Nanobody designs against the outer-membrane lipoprotein carrier protein

Target, the outer-membrane lipoprotein carrier protein of Pseudomonadota: MNRTLRSHGRSWPGLARWFGGCVLALTLTTAPDALAGVRAQLEAFAEGLDSLTGRFEQITVDETGRVVEEASGRLEYLAPNRFRWDYEVPFPQQIVADGERLWHYDESLEQVTVRPQPAPEQSPLLVMMQPELLERYYRLAADDERSVLEFVPLDESADFERARLHFDDGVPGRLEFTDSFGQQTRIELLSLQRNPGLPADRFSFEVPDGIDLLEGY

Starting nanobody, numbered sequentially along the chain: QVQLQESGGGLVQAGGSLRLSCAASGRTDSIQYMGWFRQAPGTEREFVAAIRRSDGGTYYADSVKGRFTISIDKAKNTVYLQMNSLKPEDTAVYYCAAFRPRPLLGNLYYWGQGTQVTVSS

This is the structural model for those sequences.
């Protein structure tokens, strides 16, 4: 680096020195966590996340664009692998992952189904909370200008063909899925609250009296 | 509770036809799809066909498209799989399924007991 005037990789006179001082500040600002890609936004959202609450609104359309389901309810998460997904409208359903088992109470069917909880990498919800799994088990495409992360399961037997996670200022705002039946599901994530403190018993499930329990695989 | 009972399996020569039936009983109000999966020995269970209960929309695996037809009799809560131009590679246990897709949370299927289809060459 003895090019002297040629070593301008480098302090340009006034600009480079101003750039030198301001560049430390500017390169810190232009190493752009505020403008960071959606992968970095997901990582920042998941960092230090112990619990999460919120609401959701779901719409599912078929391949012709016709609405086949509208639903809404509440979601709760407790790190690393417990969640509750409560459909409230129009038909109540409780989906509870207790860390070992996945419980599904469908009040319309008057049935509870239980199976071993899938590994975290097989759950898009848990992968969103543990983004280190995404690059291992999914093909990723980032659209940083639209703040969208697309992920496609590497496992061809997965229940969906692709998913899109949309961010609003570093916070997940919408999930979109394309399933194997040509249906598209959009889930708006609303009123998310990080680390609200949740009792662990929110993630336990007891079979209601008079309801049959079916074990699944 | 949902119970599914298949019938109509059997032995048939290549090029032949079979019709499978699956009767659903119990509470079926929230089931969105009914359909068929199959499993040959040493393989994973694979999708064959499904029908959406609300409007009769149909879906087929590429391997059976044009040869198999799914239909529903809503009054009997029964789905049918008409299998034509059968090939030896169609040999499998055929399972009726009822389900509602849940991509975020994983699909839950209600399964029948299965019916054997054997296609001889």
């Amino acid at each position: 680096m003895n090019r002297t005037l040629r070593s301008h990789g480098r302090s340009w006179p006034g600009l480079a020195r101003w750039f030198g001082g301001c560049v430390l500040a500017l390169t810190l600002t232009t190493a752009p966590d505020a403008l960071a890609g959606v992968r970095a936004q997901l990582e920042a959202f998941a960092e230090g996340l112990d619990s999460l609450t919120g609401r959701f609104e779901q719409i599912t359309v078929d391949e012709t664009g016709r609405v086949v389901e509208e639903a809404s309810g509440r979601l709760e998460y407790l790190a690393p692998n417990r969640f509750r997904w409560d459909y409230e409208v129009p038909f109540p359903q409780q989906i509870v992952a207790d860390g070992e088992r996945l419980w599904h109470y469908d009040e319309s069917l008057e049935q509870v189904t239980v199976r071993p909880q899938p590994a975290p990498e097989q759950s898009p919800l848990l992968v969103m909370m543990q983004p280190e799994l995404l690059e291992r088990y999914y093909r990723l495409a980032a659209d940083d200008e639209r703040s969208v992360l697309e992920f496609v399961p590497l496992d061809e037997s997965a229940d969906f063909e692709r998913a899109r996670l949309h961010f609003d200022d570093g916070v997940p705002g919408r999930l979109e899925f394309t399933d194997s039946f040509g249906q598209q599901t959009r889930i708006e994530l609303l009123s998310l609250q990080r680390n609200p403190g949740l009792p662990a018993d929110r993630f336990s499930f007891e079979v209601p009296d008079g309801i049959d329990l079916l074990e699944g695989y | 509770q949902v119970q599914l009972q298949e019938s109509g399996g059997g032995l048939v020569q290549a090029g032949g036809s079979l019709r499978l039936s699956c009767a659903a009983s119990g509470r079926t109000d929230s089931i969105q799809y009914m359909g068929w999966f199959r499993q040959a020995p040493g393989t994973e269970r694979e999708f064959v066909a499904a029908i959406r209960r609300s409007d009769g929309g149909t879906y087929y695996a590429d391997s059976v498209k044009g040869r198999f037809t799914i239909s529903i009799d809503k009054a009997k809560n029964t789905v049918y799989l008409q299998m034509n131009s059968l090939k030896p590679e169609d040999t499998a246990v055929y399972y009726c399924a009822a389900f509602r897709p849940r991509p975020l949370l994983g699909n839950l299927y209600y399964w029948g007991q299965g019916t054997q289809v054997t296609v001889s060459s």

All structures and effects described here were predicted by computer, and none was measured.

P103V, in the nanobody's CDR3, was expected to hurt relative to the starting design, which served as the reference. The proline had rested against target F177, while the valine design could not be placed reliably. Proline's rigid ring may have helped shape the loop.

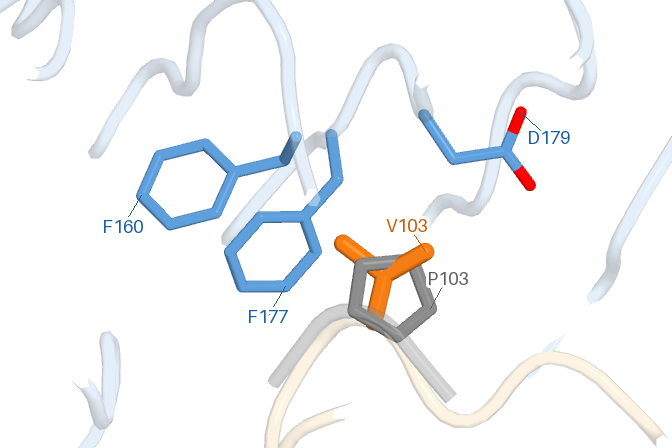
P103V near target F160, F177 and D179, with the old side chain gray, the new one orange and target residues blue. Here and below, any dashes link polar atoms that lie close in one sampled model; only those that persist from model to model count as bonds in the text.

With G106E in CDR3, predicted affinity decreased. The glycine had only grazed target R115 and D159, and no dependable pose emerged for the glutamate. The loop may have needed glycine's small size or backbone freedom, or the new acid may have been repelled by D159.

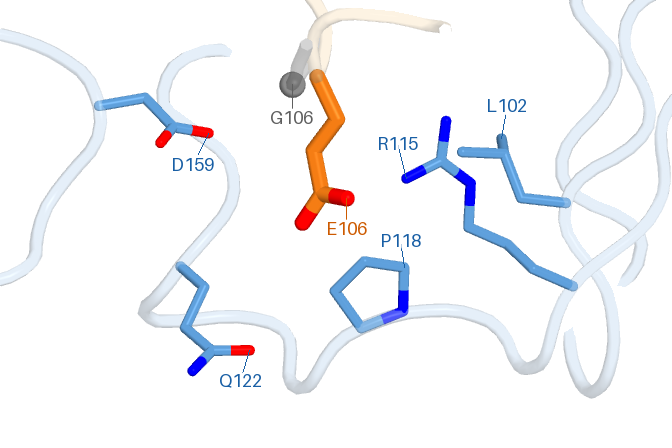
G106E with target L102, R115, P118, Q122 and D159.

The CDR1 pair R27H/Q32V was computed to be unfavorable. Binder R27 had lightly touched target L109 and E110, and binder Q32 had brushed target V68 and Q183. The new pose was uncertain, and such faint contacts did not explain the result.

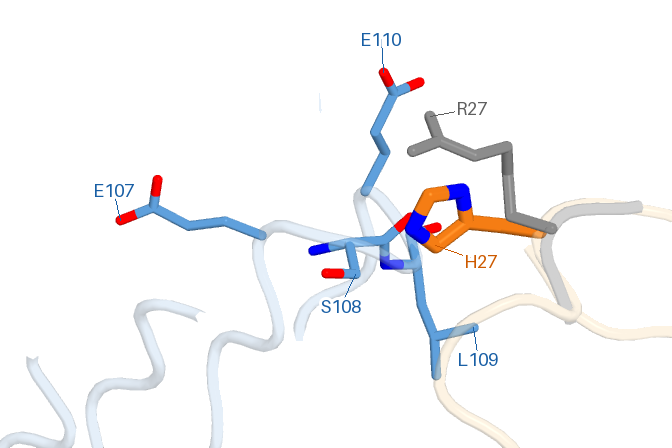
R27H laid onto the earlier design's pose, near target E107, S108, L109 and E110.

N107S in CDR3 gave an expected weaker binder, with no trustworthy pose. The asparagine had lain against target D159 and hydrogen-bonded to it through the backbone. Serine may have been too short to maintain that fit.

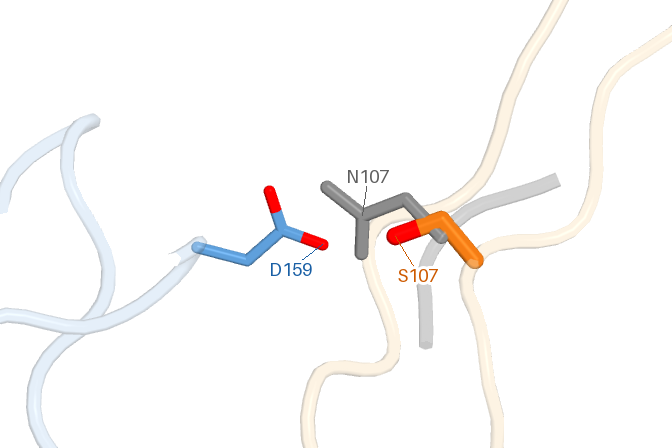
N107S beside target D159.

R100G in CDR3 left predicted affinity about the same, and it was not kept. The arginine's salt bridge to target E69 disappeared, and the glycine made no lasting contact. The nanobody shifted, losing salt bridges to target D62 and R66 but gaining hydrogen bonds to target E69, D179 and Y217. These gains may have offset the losses.

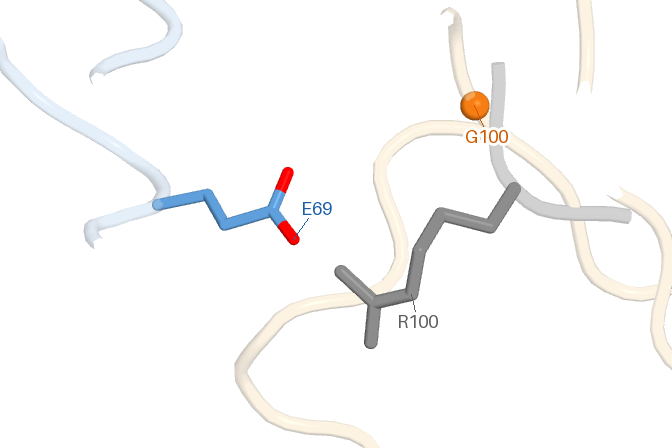
R100G beside target E69.

P103L was expected to hurt. As with valine, a proline that had contacted target F177 gave way to a design with an unresolved pose. Hydrophobic character alone seemed insufficient here, again suggesting a role for the ring.

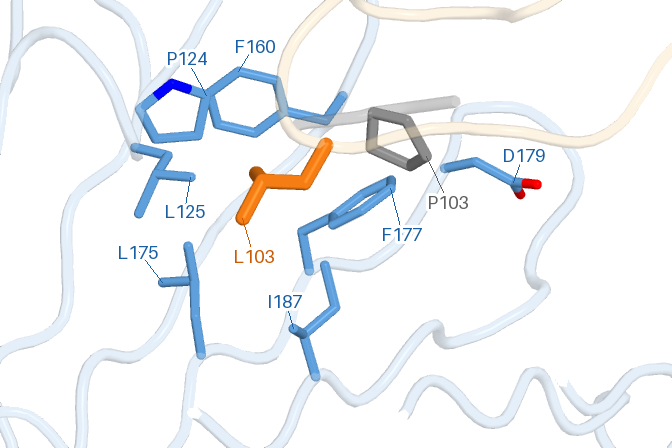
P103L among target residues including P124, L125, F160, L175 and F177.

Predicted affinity increased with Y59L/L105F, which became the reference. In CDR2, L59 gave up the tyrosine's hydrogen bond and packing with target E63 but stayed against target F181. In CDR3, F105 kept the leucine's contacts with target F83, W85 and I95 and also reached target Y87. A larger ring plausibly filled this aromatic pocket better, although neither change was tried alone.

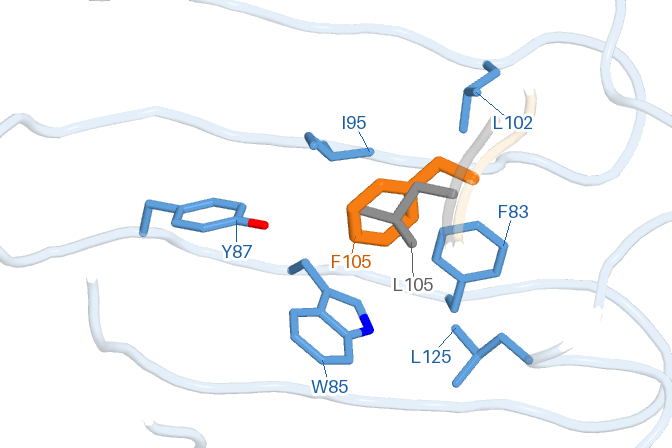
L105F with target F83, W85, Y87, I95, L102 and L125.

For D29S/F105L, predicted affinity was lower. In CDR1, the aspartate had leaned on target L109, whereas the serine had no stable partner, and nearby binder R27 lost its hydrogen bond to the L109 backbone. Returning to leucine at 105 removed that position's contact with target Y87. Either change could have been responsible.

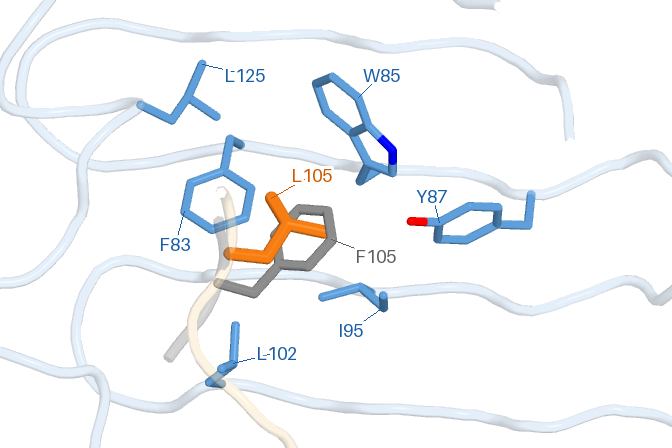
F105L with target F83, W85, Y87, I95, L102 and L125.

Q32Y in CDR1 was computed to be roughly neutral and was not adopted. The glutamine had skimmed target Q183, and the tyrosine only skimmed Q183 and V68. The position seemed too peripheral for a larger side chain to add much.

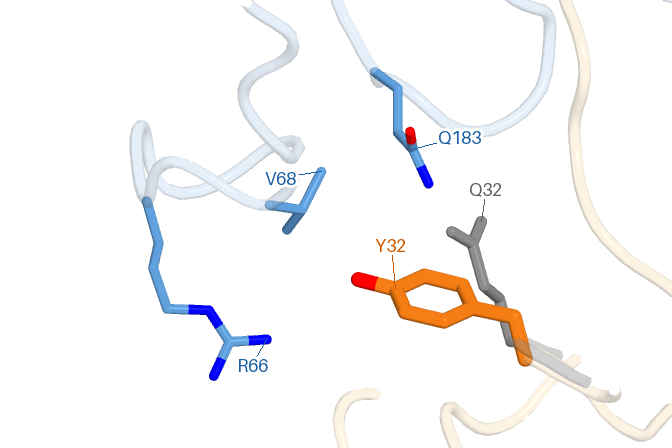
Q32Y near target R66, V68 and Q183.

The CDR3 pair P101F/F105L was expected to give a much weaker binder. In the reference, P101 had touched target F181 and F105 had occupied the aromatic pocket. The new design had no reliable pose, so the loss could not be traced to particular contacts or to either change.

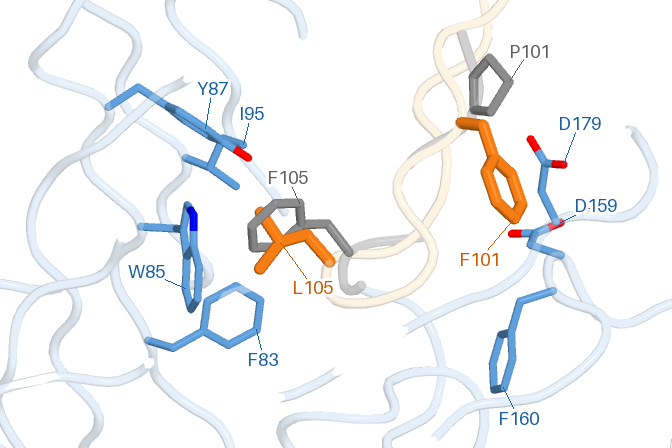
P101F/F105L with target residues including F83, W85, Y87, I95 and D179.

With P101K, predicted affinity increased greatly, and this design became the reference. The lysine retained the contact with target F181 and extended to target D179. Its long carbon chain probably suited the aromatic ring and its positive charge the acidic neighbor, although no salt bridge appeared. Binder F105 also reached target L102, and binder D29 gained a hydrogen bond to target Q111, while binder F47 and F99 lost contact with F181.

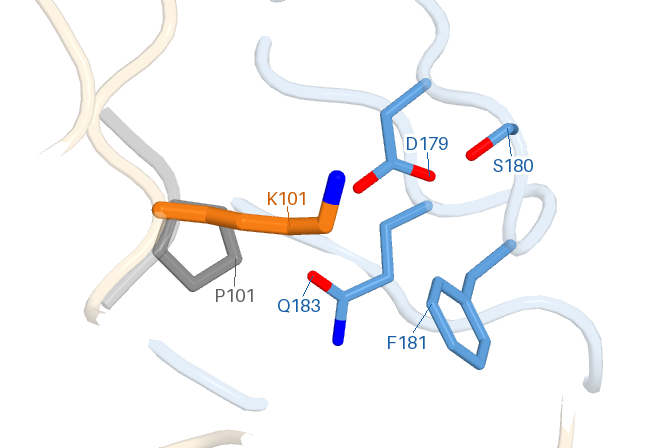
P101K with target D179, S180, F181 and Q183.

G57Q/Y110R was computed to be strongly unfavorable. Position 57 in CDR2 merely traded a glancing contact with target F181 for one with V68. In CDR3, the tyrosine had lain along target L214, E215 and G216, but the arginine found no steady partner. The pose moved, and binder Q1 and R27 also lost their contacts with that stretch. Removing the ring plausibly loosened this edge of the interface, though G57Q may have contributed.

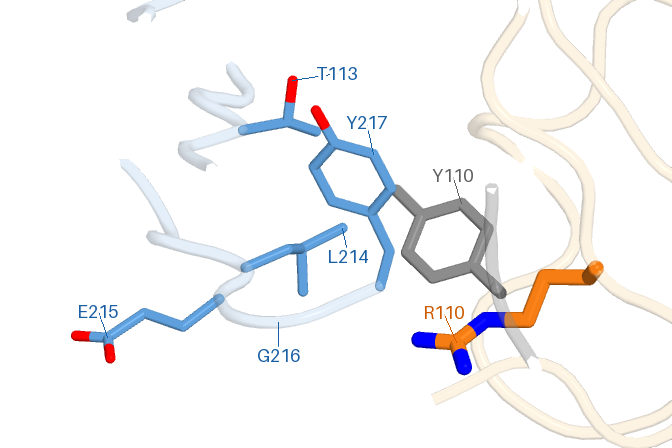
Y110R with target T113, L214, E215, G216 and Y217.

S30G/N107D was expected to help, and it became the reference. In CDR1, the glycine dropped the serine's hydrogen bond to target Q111 and only brushed the surface. D107 stayed against target D159 and kept a backbone hydrogen bond to target R115, but lost its hydrogen bonds to D159 and put two negative charges close together. These local contacts did not explain the gain. Binder F47 and F99 returned to target F181, which may have mattered, but neither change could be credited separately.

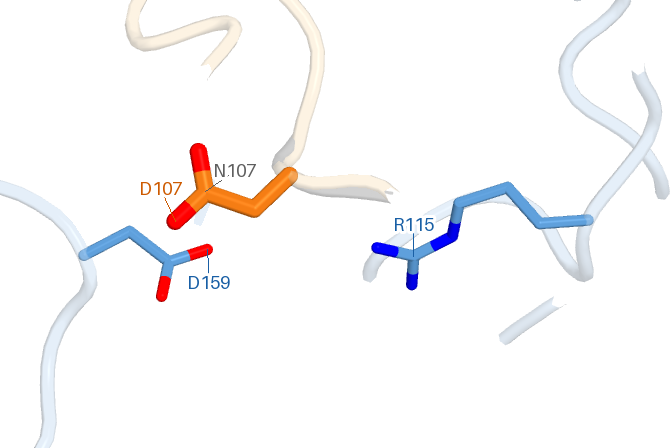
N107D with target R115 and D159.

Predicted affinity was far lower for R52F/R100T. In CDR2, R52 had formed salt bridges with target D62 and E63, and the uncharged phenylalanine made no lasting contact. R100 had by then only grazed the target, and the threonine did not engage it. Since R100G had been tolerated earlier, the lost salt bridges were the likelier cause.

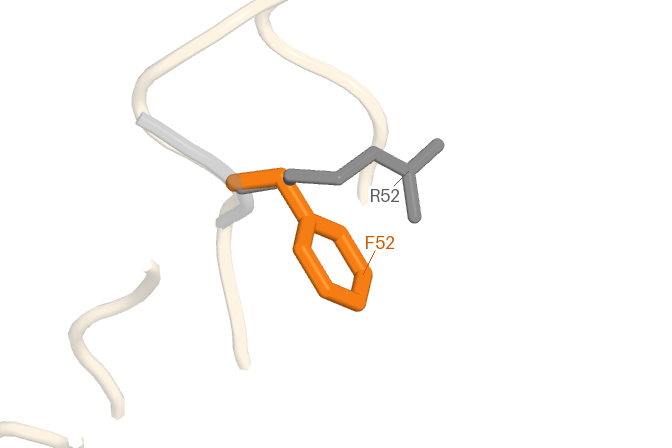
R52F, with the old binder laid onto the new pose and no target residue close enough to draw.

K101F/L104G was expected to hurt greatly. F101 still touched target D179 but lost the lysine's contact with F181 and the hydrogen bond it had by then formed with S180. Binder L104 had nestled among target W85, L125, F177 and I187, whereas the glycine offered only a backbone hydrogen bond to target D159, and the pose shifted. Emptying that hydrophobic pocket was probably costly, but the two effects could not be separated.

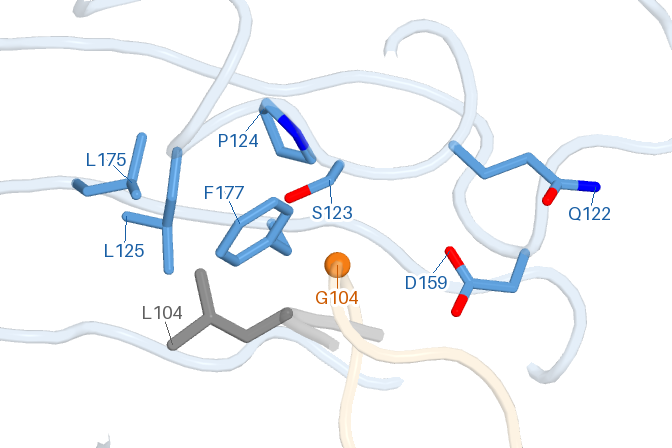
L104G with target residues including P124, L125, D159, L175 and F177.

With P103V/Y110D, predicted affinity decreased sharply. This time V103 was modelled against target F177 and also T185. D110 left the tyrosine's place along target L214, E215 and G216, instead touching and hydrogen-bonding to target Y217. An acid may have been poorly suited to the vicinity of E215, but P103V had already been unfavorable alone, so both changes were suspect.

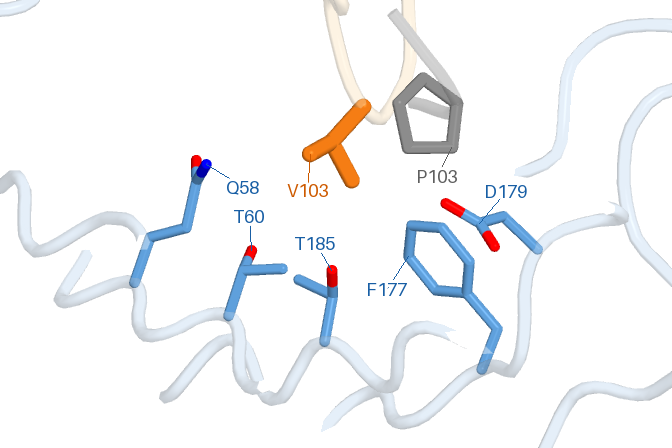
P103V with target Q58, T60, F177, D179 and T185.

The best design overall carried S30G/Y59L/P101K/L105F/N107D. Its interface was modelled with confidence, and its predicted affinity was far higher than that of the starting nanobody.

Final sequence: QVQLQESGGGLVQAGGSLRLSCAASGRTDGIQYMGWFRQAPGTEREFVAAIRRSDGGTLYADSVKGRFTISIDKAKNTVYLQMNSLKPEDTAVYYCAAFRKRPLFGDLYYWGQGTQVTVSS

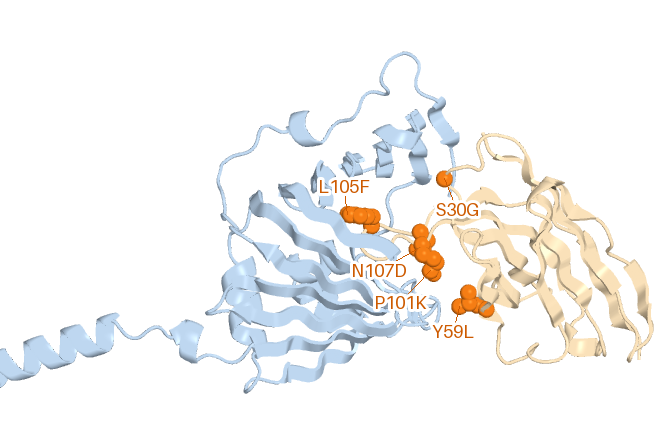
The final complex, with the target pale blue, the binder pale orange and side chains that differ from the start as orange spheres.

The predictions favored a CDR3 that filled the target's hydrophobic pocket, with proline at 103 against F177, leucine at 104 among W85, L125, F177 and I187, and phenylalanine at 105 among F83, W85, Y87, I95 and L102. Target F181 was a second hydrophobic anchor, surrounded by binder Y33, F47, A50, L59 and F99. Beside it, the long, positive lysine at binder position 101 gave the clearest single gain. Around the rim, the predictions favored arginine at 52 facing target D62 and E63, tyrosine at 110 along target L214 to G216, and asparagine or aspartate at 107 against target D159. Binder positions 32 and 100 each tolerated a substitution.

The single changes to avoid were valine or leucine at 103, glutamate at 106 and serine at 107. The predictions also argued against phenylalanine at 52 or 101, glycine at 104, a return to leucine at 105 and a charged residue at 110, although that evidence came only from paired changes.